# A nanobody against a NifU N-terminal domain

The surface this nanobody covers is a mixed one: the target's N-terminal loop, parts of its helices, and short stretches of strand with their adjoining loops. The target is a NIF system FeS cluster assembly NifU N-terminal domain-containing protein from the Nitrospinae/Tectomicrobia group, and the sequence shown may be just one domain of it.

Target sequence: MTPAFVDAHHYSETVLGHIAEPHNVGAIERPDAVGRGTNPSCGDEVTLYLRFEGERVAEAKMEILGCGAITASMSALTDMAGGKTAEELMAITPEQIAEHLGGLPRHKRHCAQLAQRVLRDALKDRA

Starting nanobody (VHH, 126 residues): EVQLVESGGGLVQAGDSLRLSCTASGRTSDILNVAWFRQAPGKEREFVSVINLVSGRTDYADSVRGRFSISADSAKNTVYLQMNSLKPEDTAVYYCAVTESYLVELPPPESQISHWGQGTQVTVSS

Predicted structure:
């Protein structure tokens, strides 16, 4: 018997919501920071755009070509970024991203790690 | 790997209905969209319909809108294309196709298709 399409039994309601309607999709025309990352194993490609007002994030947006779990991780990350300083952003862990999502299956936790790496890449010249 | 098997094609008369099935097997848990494309003899393959398996959103080519309906039975890993009021110009090989990536817009361009089925022939006689 083949498995079901999207494996809803292994994703939280929060993850499924982000997969169905990702938050903050798009680019920022004049961003203050841009981060990029890929996962060569599955071909994920992620770009994060940040705009600051003063020391705090005013806008976070992302473009993504990737699976549901990386989409949900980046969607959650853009929500978490609002109002934070660069220092506060650097403190966000993959575990906090996964917790925000209500958990991730063990085999998908690398998606939260990729999201964190993309965030760190965006901040490499700012912190 | 993902394998896609189409079925339900055949020879019918104009005005008839036909239901195509696309059943996925293998590593299917990351499939996000399932689409139908078709290719008539001497023509380029064209988009027919797509369904997003998480949101349930659908889209259709203008030539089939109102006549064709796409649906999914995720428990069976199967997507259906109900084709009503068939016309001779619907004659084509119909291909099931999937994406494993989030799509910014629908319909999916062929460049975002990760796997194709073998195709099933639909012939509509006048």
């Amino acid at each position: 018997m083949t498995p079901a399409f999207v494996d809803a039994h292994h994703y939280s309601e929060t993850v499924l919501g982000h997969i169905a309607e990702p938050h903050n999709v798009g680019a920022i025309e004049r961003p203050d920071a841009v981060g990029r990352g890929t996962n060569p194993s599955c071909g994920d490609e992620v770009t994060l755009y940040l705009r600051f007002e003063g020391e705090r994030v005013a806008e976070a947006k992302m473009e993504i070509l990737g699976c549901g779990a990386i989409t949900a991780s980046m969607s959650a990350l853009t929500d978490m970024a609002g109002g934070k300083t660069a220092e506060e952003l650097m403190a966000i862990t993959p575990e906090q991203i996964a917790e925000h999502l209500g958990g991730l299956p063990r085999h998908k936790r690398h998606c939260a790690q990729l999201a964190q790496r993309v965030l760190r890449d965006a901040l490499k010249d700012r912190a | 790997e993902v394998q896609l098997v189409e079925s339900g094609g055949g020879l019918v008369q104009a005005g008839d209905s036909l239901r195509l099935s696309c059943t996925a097997s293998g590593r299917t848990s990351d499939i996000l969209n399932v689409a139908w494309f078709r290719q008539a003899p001497g023509k380029e393959r064209e988009f027919v319909s797509v369904i997003n398996l998480v949101s349930g959103r659908t889209d259709y080519a203008d030539s089939v809108r109102g006549r064709f309906s796409i649906s999914a039975d995720s428990a069976k890993n199967t997507v259906y294309l109900q084709m009503n009021s068939l016309k001779p110009e619907d004659t084509a090989v119909y291909y099931c196709a999937v994406t494993e990536s989030y799509l910014v817009e629908l319909p999916p361009p062929e460049s975002q298709i990760s796997h194709w089925g073998q195709g099933t022939q639909v012939t509509v006689s006048s």

Residues are numbered sequentially along each chain, not by an antibody scheme. Nothing here is measured in a lab: the structures are predicted, and each effect is judged by the prediction model's interface score.

## CDR1 and the other binding loops

Trial 1 makes two changes in the binder's CDR1, D30N and L32W. What comes of removing a negative charge and enlarging a hydrophobic side chain?

The variant scores below the starting design and is dropped. Neither design is placed reliably on the target, so there are no contacts to explain the difference.

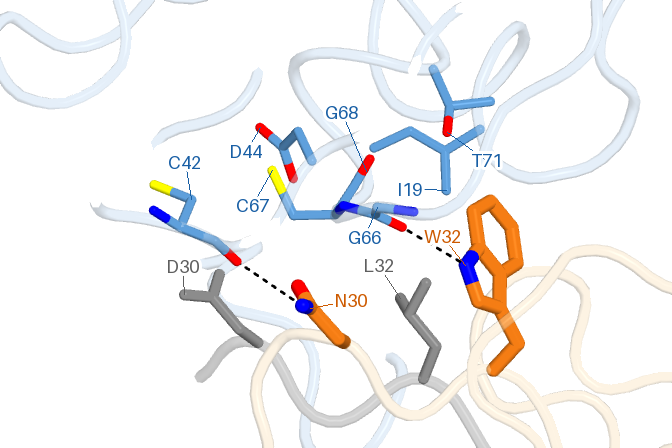
The binder changes L32W and D30N, with old side chains in gray, new ones in orange, and target residues including I19, C42, D44 and C67 in blue. Each close-up shows one of several predicted models, with close polar atoms joined by dashes; the description keeps to bonds found in a majority of the models.

How does the starting design respond to the single CDR1 change I31W in trial 2?

Predicted binding is reduced, and I31 stays. An indole ring may be too bulky to stand in for isoleucine here, but that is a guess, since the binding geometry is uncertain both before and after.

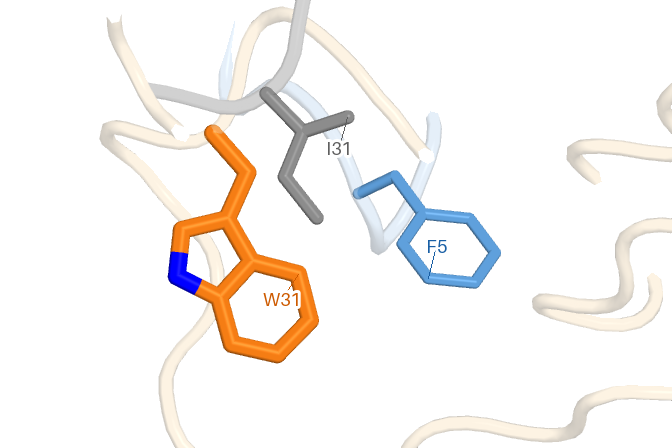
The binder change I31W, shown with target F5.

Trial 3 tries S29T, which keeps a CDR1 hydroxyl and adds a methyl group beside it. Does the methyl matter?

The change is predicted to be neutral and is not kept. Serine and threonine are chemically close, and with either one the nanobody has no settled position on the target.

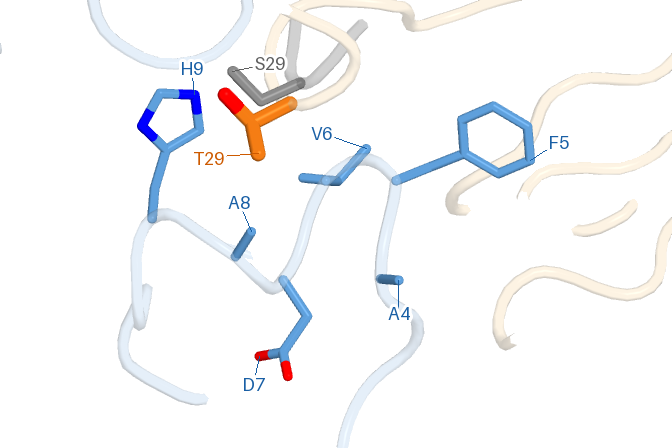
The binder change S29T, shown with target residues A4 through H9.

What happens in trial 4, where Y102R and Q112A replace an aromatic ring with a positive charge and trim a polar side chain in CDR3?

The pair ranks lower than the starting design, so both original residues remain. The predicted complex is still too uncertain to show which change is responsible.

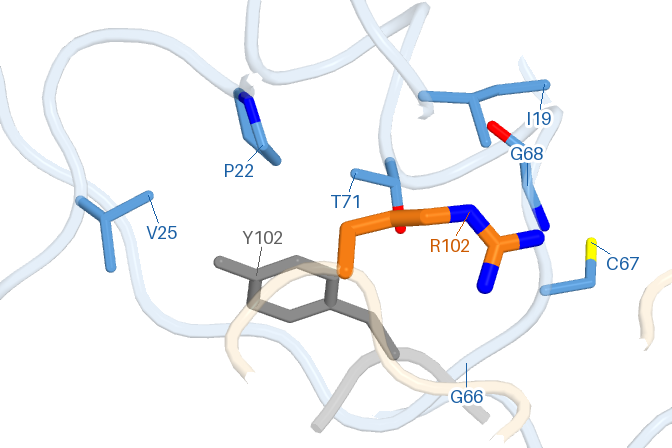
The binder change Y102R, shown with target residues including P22, V25, G66 and T71.

Trial 5 combines L32V in CDR1 with L53M in CDR2. How do a shorter hydrophobic side chain and a more flexible one compare with the two leucines?

The variant is inferior by the score, and the starting design remains the best design so far. With no dependable placement for either version, contacts offer no explanation.

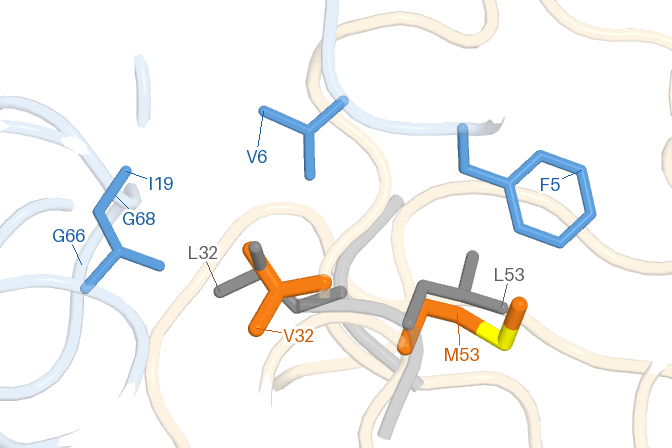
The binder changes L53M and L32V, shown with target F5, V6, I19, G66 and G68.

## CDR3 and the target's strands

In trial 6, S101K replaces a small polar side chain in CDR3 with a long, positively charged one. What is the effect?

The variant scores far above the starting design and becomes the best design so far. With serine the nanobody has no defined placement, and with lysine it has one. Binder K101 forms a salt bridge with target D44, donates a hydrogen bond to the backbone of target C42, and lies against target L65 and G66.

Lysine appears to suit this spot along its whole length. Its hydrocarbon stem can cover nonpolar surface while its amino group reaches a carboxylate and a backbone carbonyl, which plausibly anchors the loop.

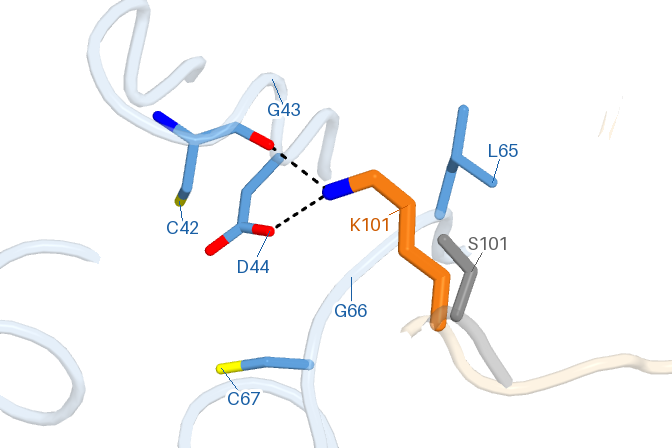
The binder change S101K, shown with target residues including C42, D44, L65 and G66.

Trial 7 makes K101Y and Y102F together in this new design. How does CDR3 fare with two aromatic rings side by side?

Predicted binding is greatly reduced, and K101 and Y102 are retained. Tyrosine at 101 still touches target L65 and G66, but the salt bridge to D44 and the hydrogen bond to C42 are gone. Phenylalanine at 102 keeps the original tyrosine's contacts with target P22 and T71 and its backbone hydrogen bond with G66, while losing I64.

The loss of lysine's polar bonds is the likelier cause, although this trial cannot separate the two changes.

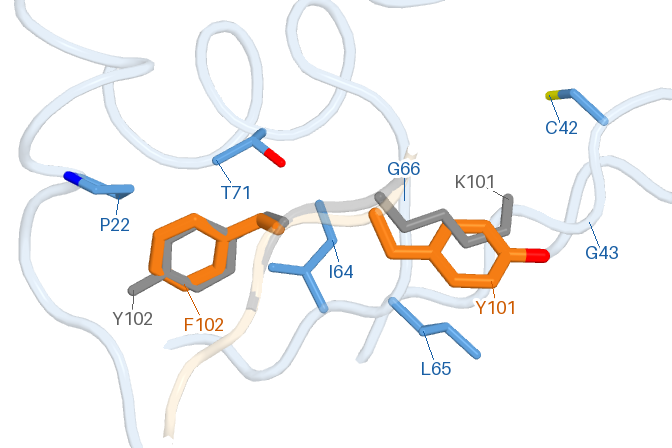
The binder changes K101Y and Y102F, shown with target residues including P22, C42, I64, L65 and G66.

## The target's N-terminal loop and nearby helices

What follows in trial 8 from L32F in CDR1 together with S114D in CDR3?

The pair ranks far lower than the best design so far and is discarded. Beforehand, binder L32 only grazes target I19, C67 and G68, and binder S114 makes no consistent contact. Afterwards, the nanobody can no longer be placed with confidence.

The larger ring might crowd the interface, or the new charge might disturb CDR3, but the contacts do not say. Evidently a residue with little target contact is not always free to change.

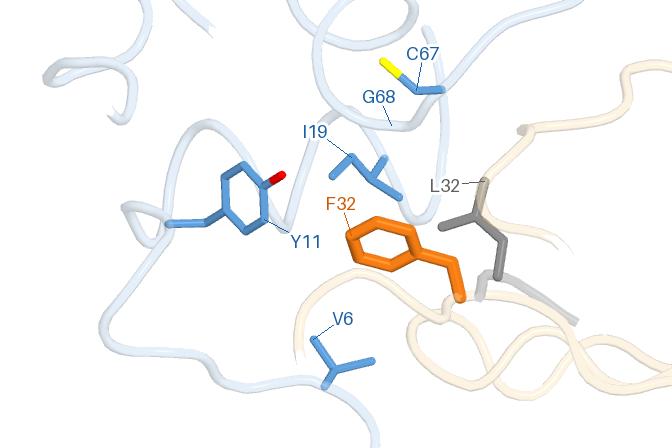
The binder change L32F, shown with target V6, Y11, I19, C67 and G68.

Trial 9 takes a carbon from CDR1 with I31V and adds one to CDR2 with V54I. Where does this exchange leave the design?

It scores far below the best design so far, and neither change is kept. Binder I31 rests against target F5, whereas valine hardly reaches that ring. Binder V54 contacts target V6, L16, I19 and A20, and isoleucine loses L16 despite being larger.

Hydrophobic packing depends on shape as well as size. The fit seems to loosen at both positions, and either could account for the result.

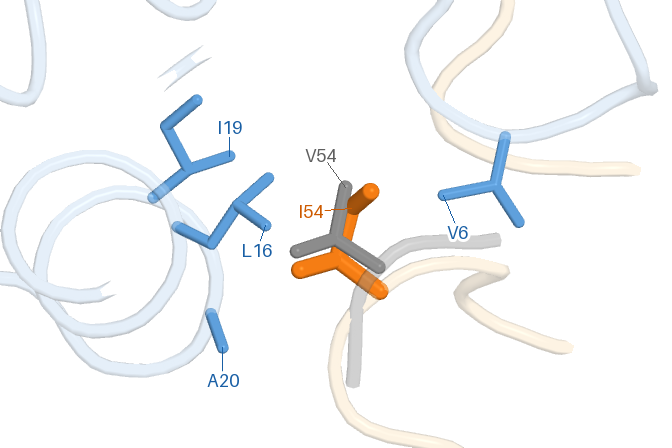
The binder change V54I, shown with target V6, L16, I19 and A20.

In trial 10, D30E lengthens an acidic side chain in CDR1 and S55G removes a side chain from CDR2. How does the score respond?

Predicted binding is essentially unchanged, so D30 and S55 stay. Like aspartate, glutamate at 30 forms a hydrogen bond with target H9 and a salt bridge with target K108, suggesting that either length can deliver the carboxylate. Glycine at 55 only brushes target A20, which serine sits against, and binder Y102 loses its contact with target I64. In this combination, those losses carry no evident cost.

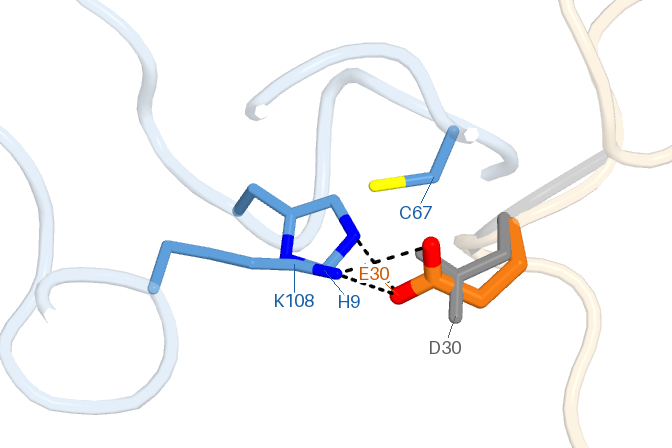
The binder change D30E, shown with target H9, C67 and K108.

Trial 11 pairs T28D in CDR1 with L53V in CDR2. What do an added charge and a shortened hydrophobic side chain do?

Together they are predicted to be deleterious and are not carried forward. Binder T28 lies against target F5, but aspartate leaves the ring and makes only slight contact with target T2. Position 53 touches F5 as either leucine or valine.

The rest of CDR1 adjusts. Binder D30 gains contact with target V6, binder I31 gains packing and a backbone hydrogen bond with target A4, and binder S29 loses packing and a hydrogen bond with target H9. A carboxylate is a poor partner for the face of a phenyl ring, which may contribute, but T28D is not tested alone.

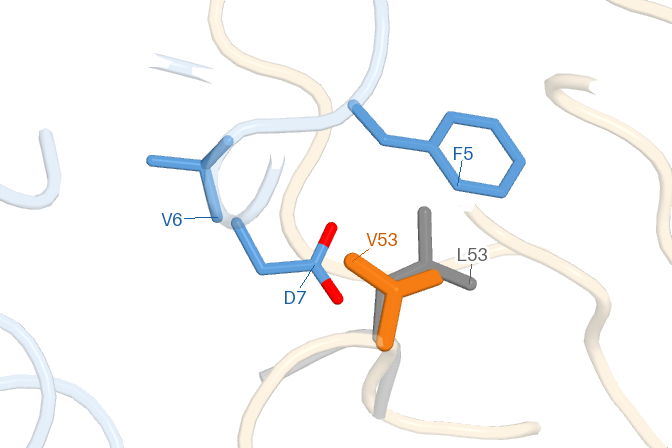
The binder change L53V, shown with target F5, V6 and D7.

## CDR1 beside target F5 and H9

What is the result of S29G in trial 12, which strips one CDR1 residue down to its backbone?

The variant ranks higher and becomes the best design so far, carrying G29 along with K101. Serine at 29 touches target H9 and hydrogen-bonds to it through both side chain and backbone. Glycine keeps only the backbone bond.

The contacts alone therefore do not explain the gain. Glycine may let the loop adopt backbone angles that are awkward for both serine and threonine, which would also fit the neutral result of S29T in the starting design.

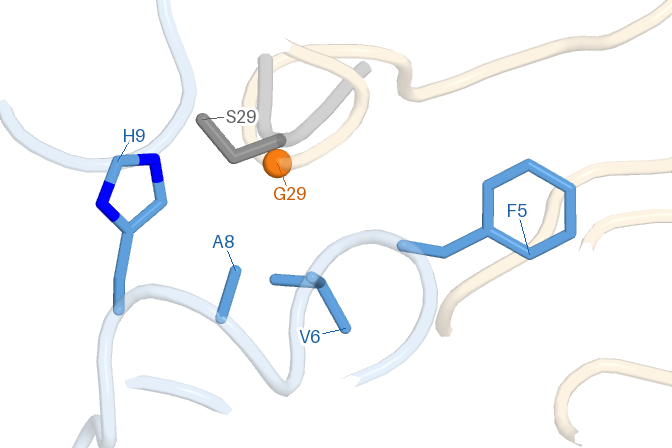
The binder change S29G, shown with target F5, V6, A8 and H9.

Trial 13 makes the single change T28F. How does an aromatic ring do at a position that contacts target F5?

The variant is far inferior by the score, and T28 is retained. Phenylalanine gives up threonine's contact with F5 and only skims target H9, while the nanobody shifts on the target. Binder D30 picks up contacts with target V6 and Y11, including a hydrogen bond to Y11. However, binder N77 loses its hydrogen bond to the backbone of F5, and binder Y102 loses target I64.

The shift suggests that a large ring does not fit in the space threonine occupies.

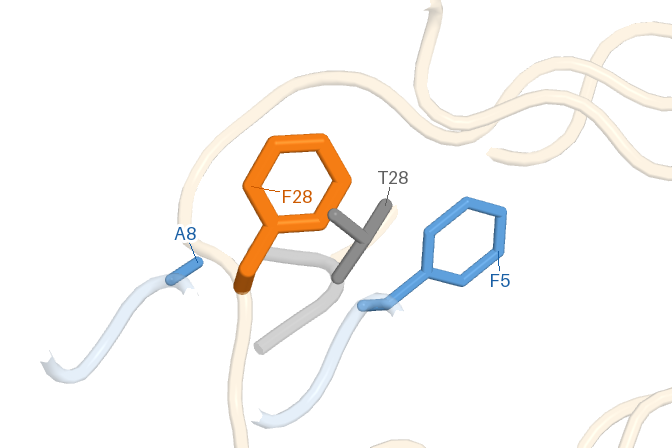
The binder change T28F, shown with target F5 and A8.

In trial 14, T28W brings in an indole and I31T replaces a hydrophobic side chain with a smaller polar one. What does this pair do?

It is predicted to be strongly deleterious and is set aside. Binder T28 and I31 both contact target F5 in the best design so far, whereas the variant has no reliable binding geometry. Excess bulk at 28 would agree with trial 13, and weaker packing at 31 with trial 9, but their shares cannot be told apart.

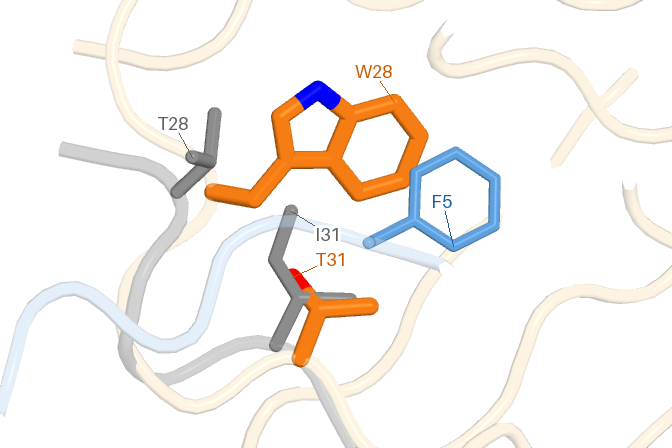
The binder changes T28W and I31T, shown with target F5.

## CDR2 and the helix carrying target I19

Trial 15 combines V54Y in CDR2 with P109R in CDR3. How does the design fare with a new aromatic ring and a new positive charge?

Predicted binding is improved, and both changes are kept. In the design carrying G29, binder V54 touches target V6, I19 and A20. Tyrosine keeps I19 and A20, gives up V6, and reaches P3 and L16. The binder's framework residues A24 and S74 also gain contact with target F5.

Position 109 has no lasting target contact as proline or arginine. The tyrosine, spanning the target's helix and N-terminal loop, is thus the more visible explanation, but an indirect effect of P109R on CDR3 cannot be excluded.

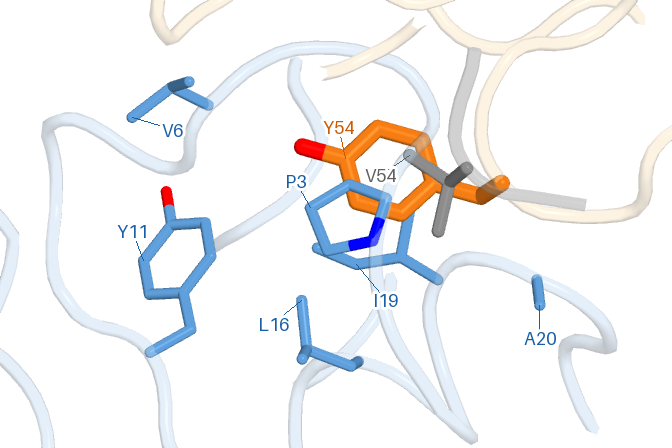
The binder change V54Y, shown with target P3, V6, Y11, L16, I19 and A20.

## The interface as a whole

The best design overall carries S29G, V54Y, S101K and P109R. It ranks far higher than the starting design, and its interface is predicted with confidence.

Final sequence: EVQLVESGGGLVQAGDSLRLSCTASGRTGDILNVAWFRQAPGKEREFVSVINLYSGRTDYADSVRGRFSISADSAKNTVYLQMNSLKPEDTAVYYCAVTEKYLVELPPRESQISHWGQGTQVTVSS

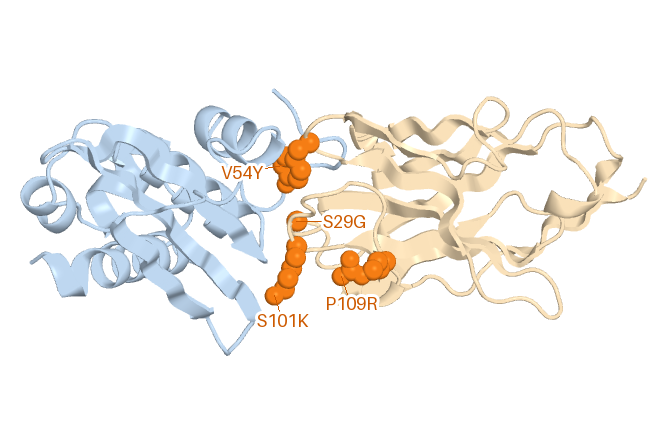
The whole final complex, with the target in pale blue, the binder in pale orange, and side chains that differ from the start as orange spheres.

The predictions favor a binder that surrounds target F5 with mostly small or aliphatic side chains, here A24, I31, V34, L53, S74, N77 and V79. Binder L53 and S74 also hydrogen-bond to the backbone of target A4, and binder N77 to that of target V6. Along the target's helix, the favored design lays Y54 over L16, I19 and A20, with binder S55 against A20 and binder R57 paired with target E21.

In CDR3, the clearest predicted preference is for lysine at 101, reaching target D44 and the backbone of C42. Beside it, binder Y102 covers target P22, V25, I64 and T71 and shares a backbone hydrogen bond with G66. In CDR1, the predictions favor glycine at 29 and appear to accept either acidic residue at 30, facing target H9 and K108.

They argue against bulky aromatic residues at binder positions 28 and 31. Less certainly, because the evidence comes from paired changes, they also discourage a negative charge at 28, a smaller side chain at 31, and replacing L32, L53, K101 or Y102.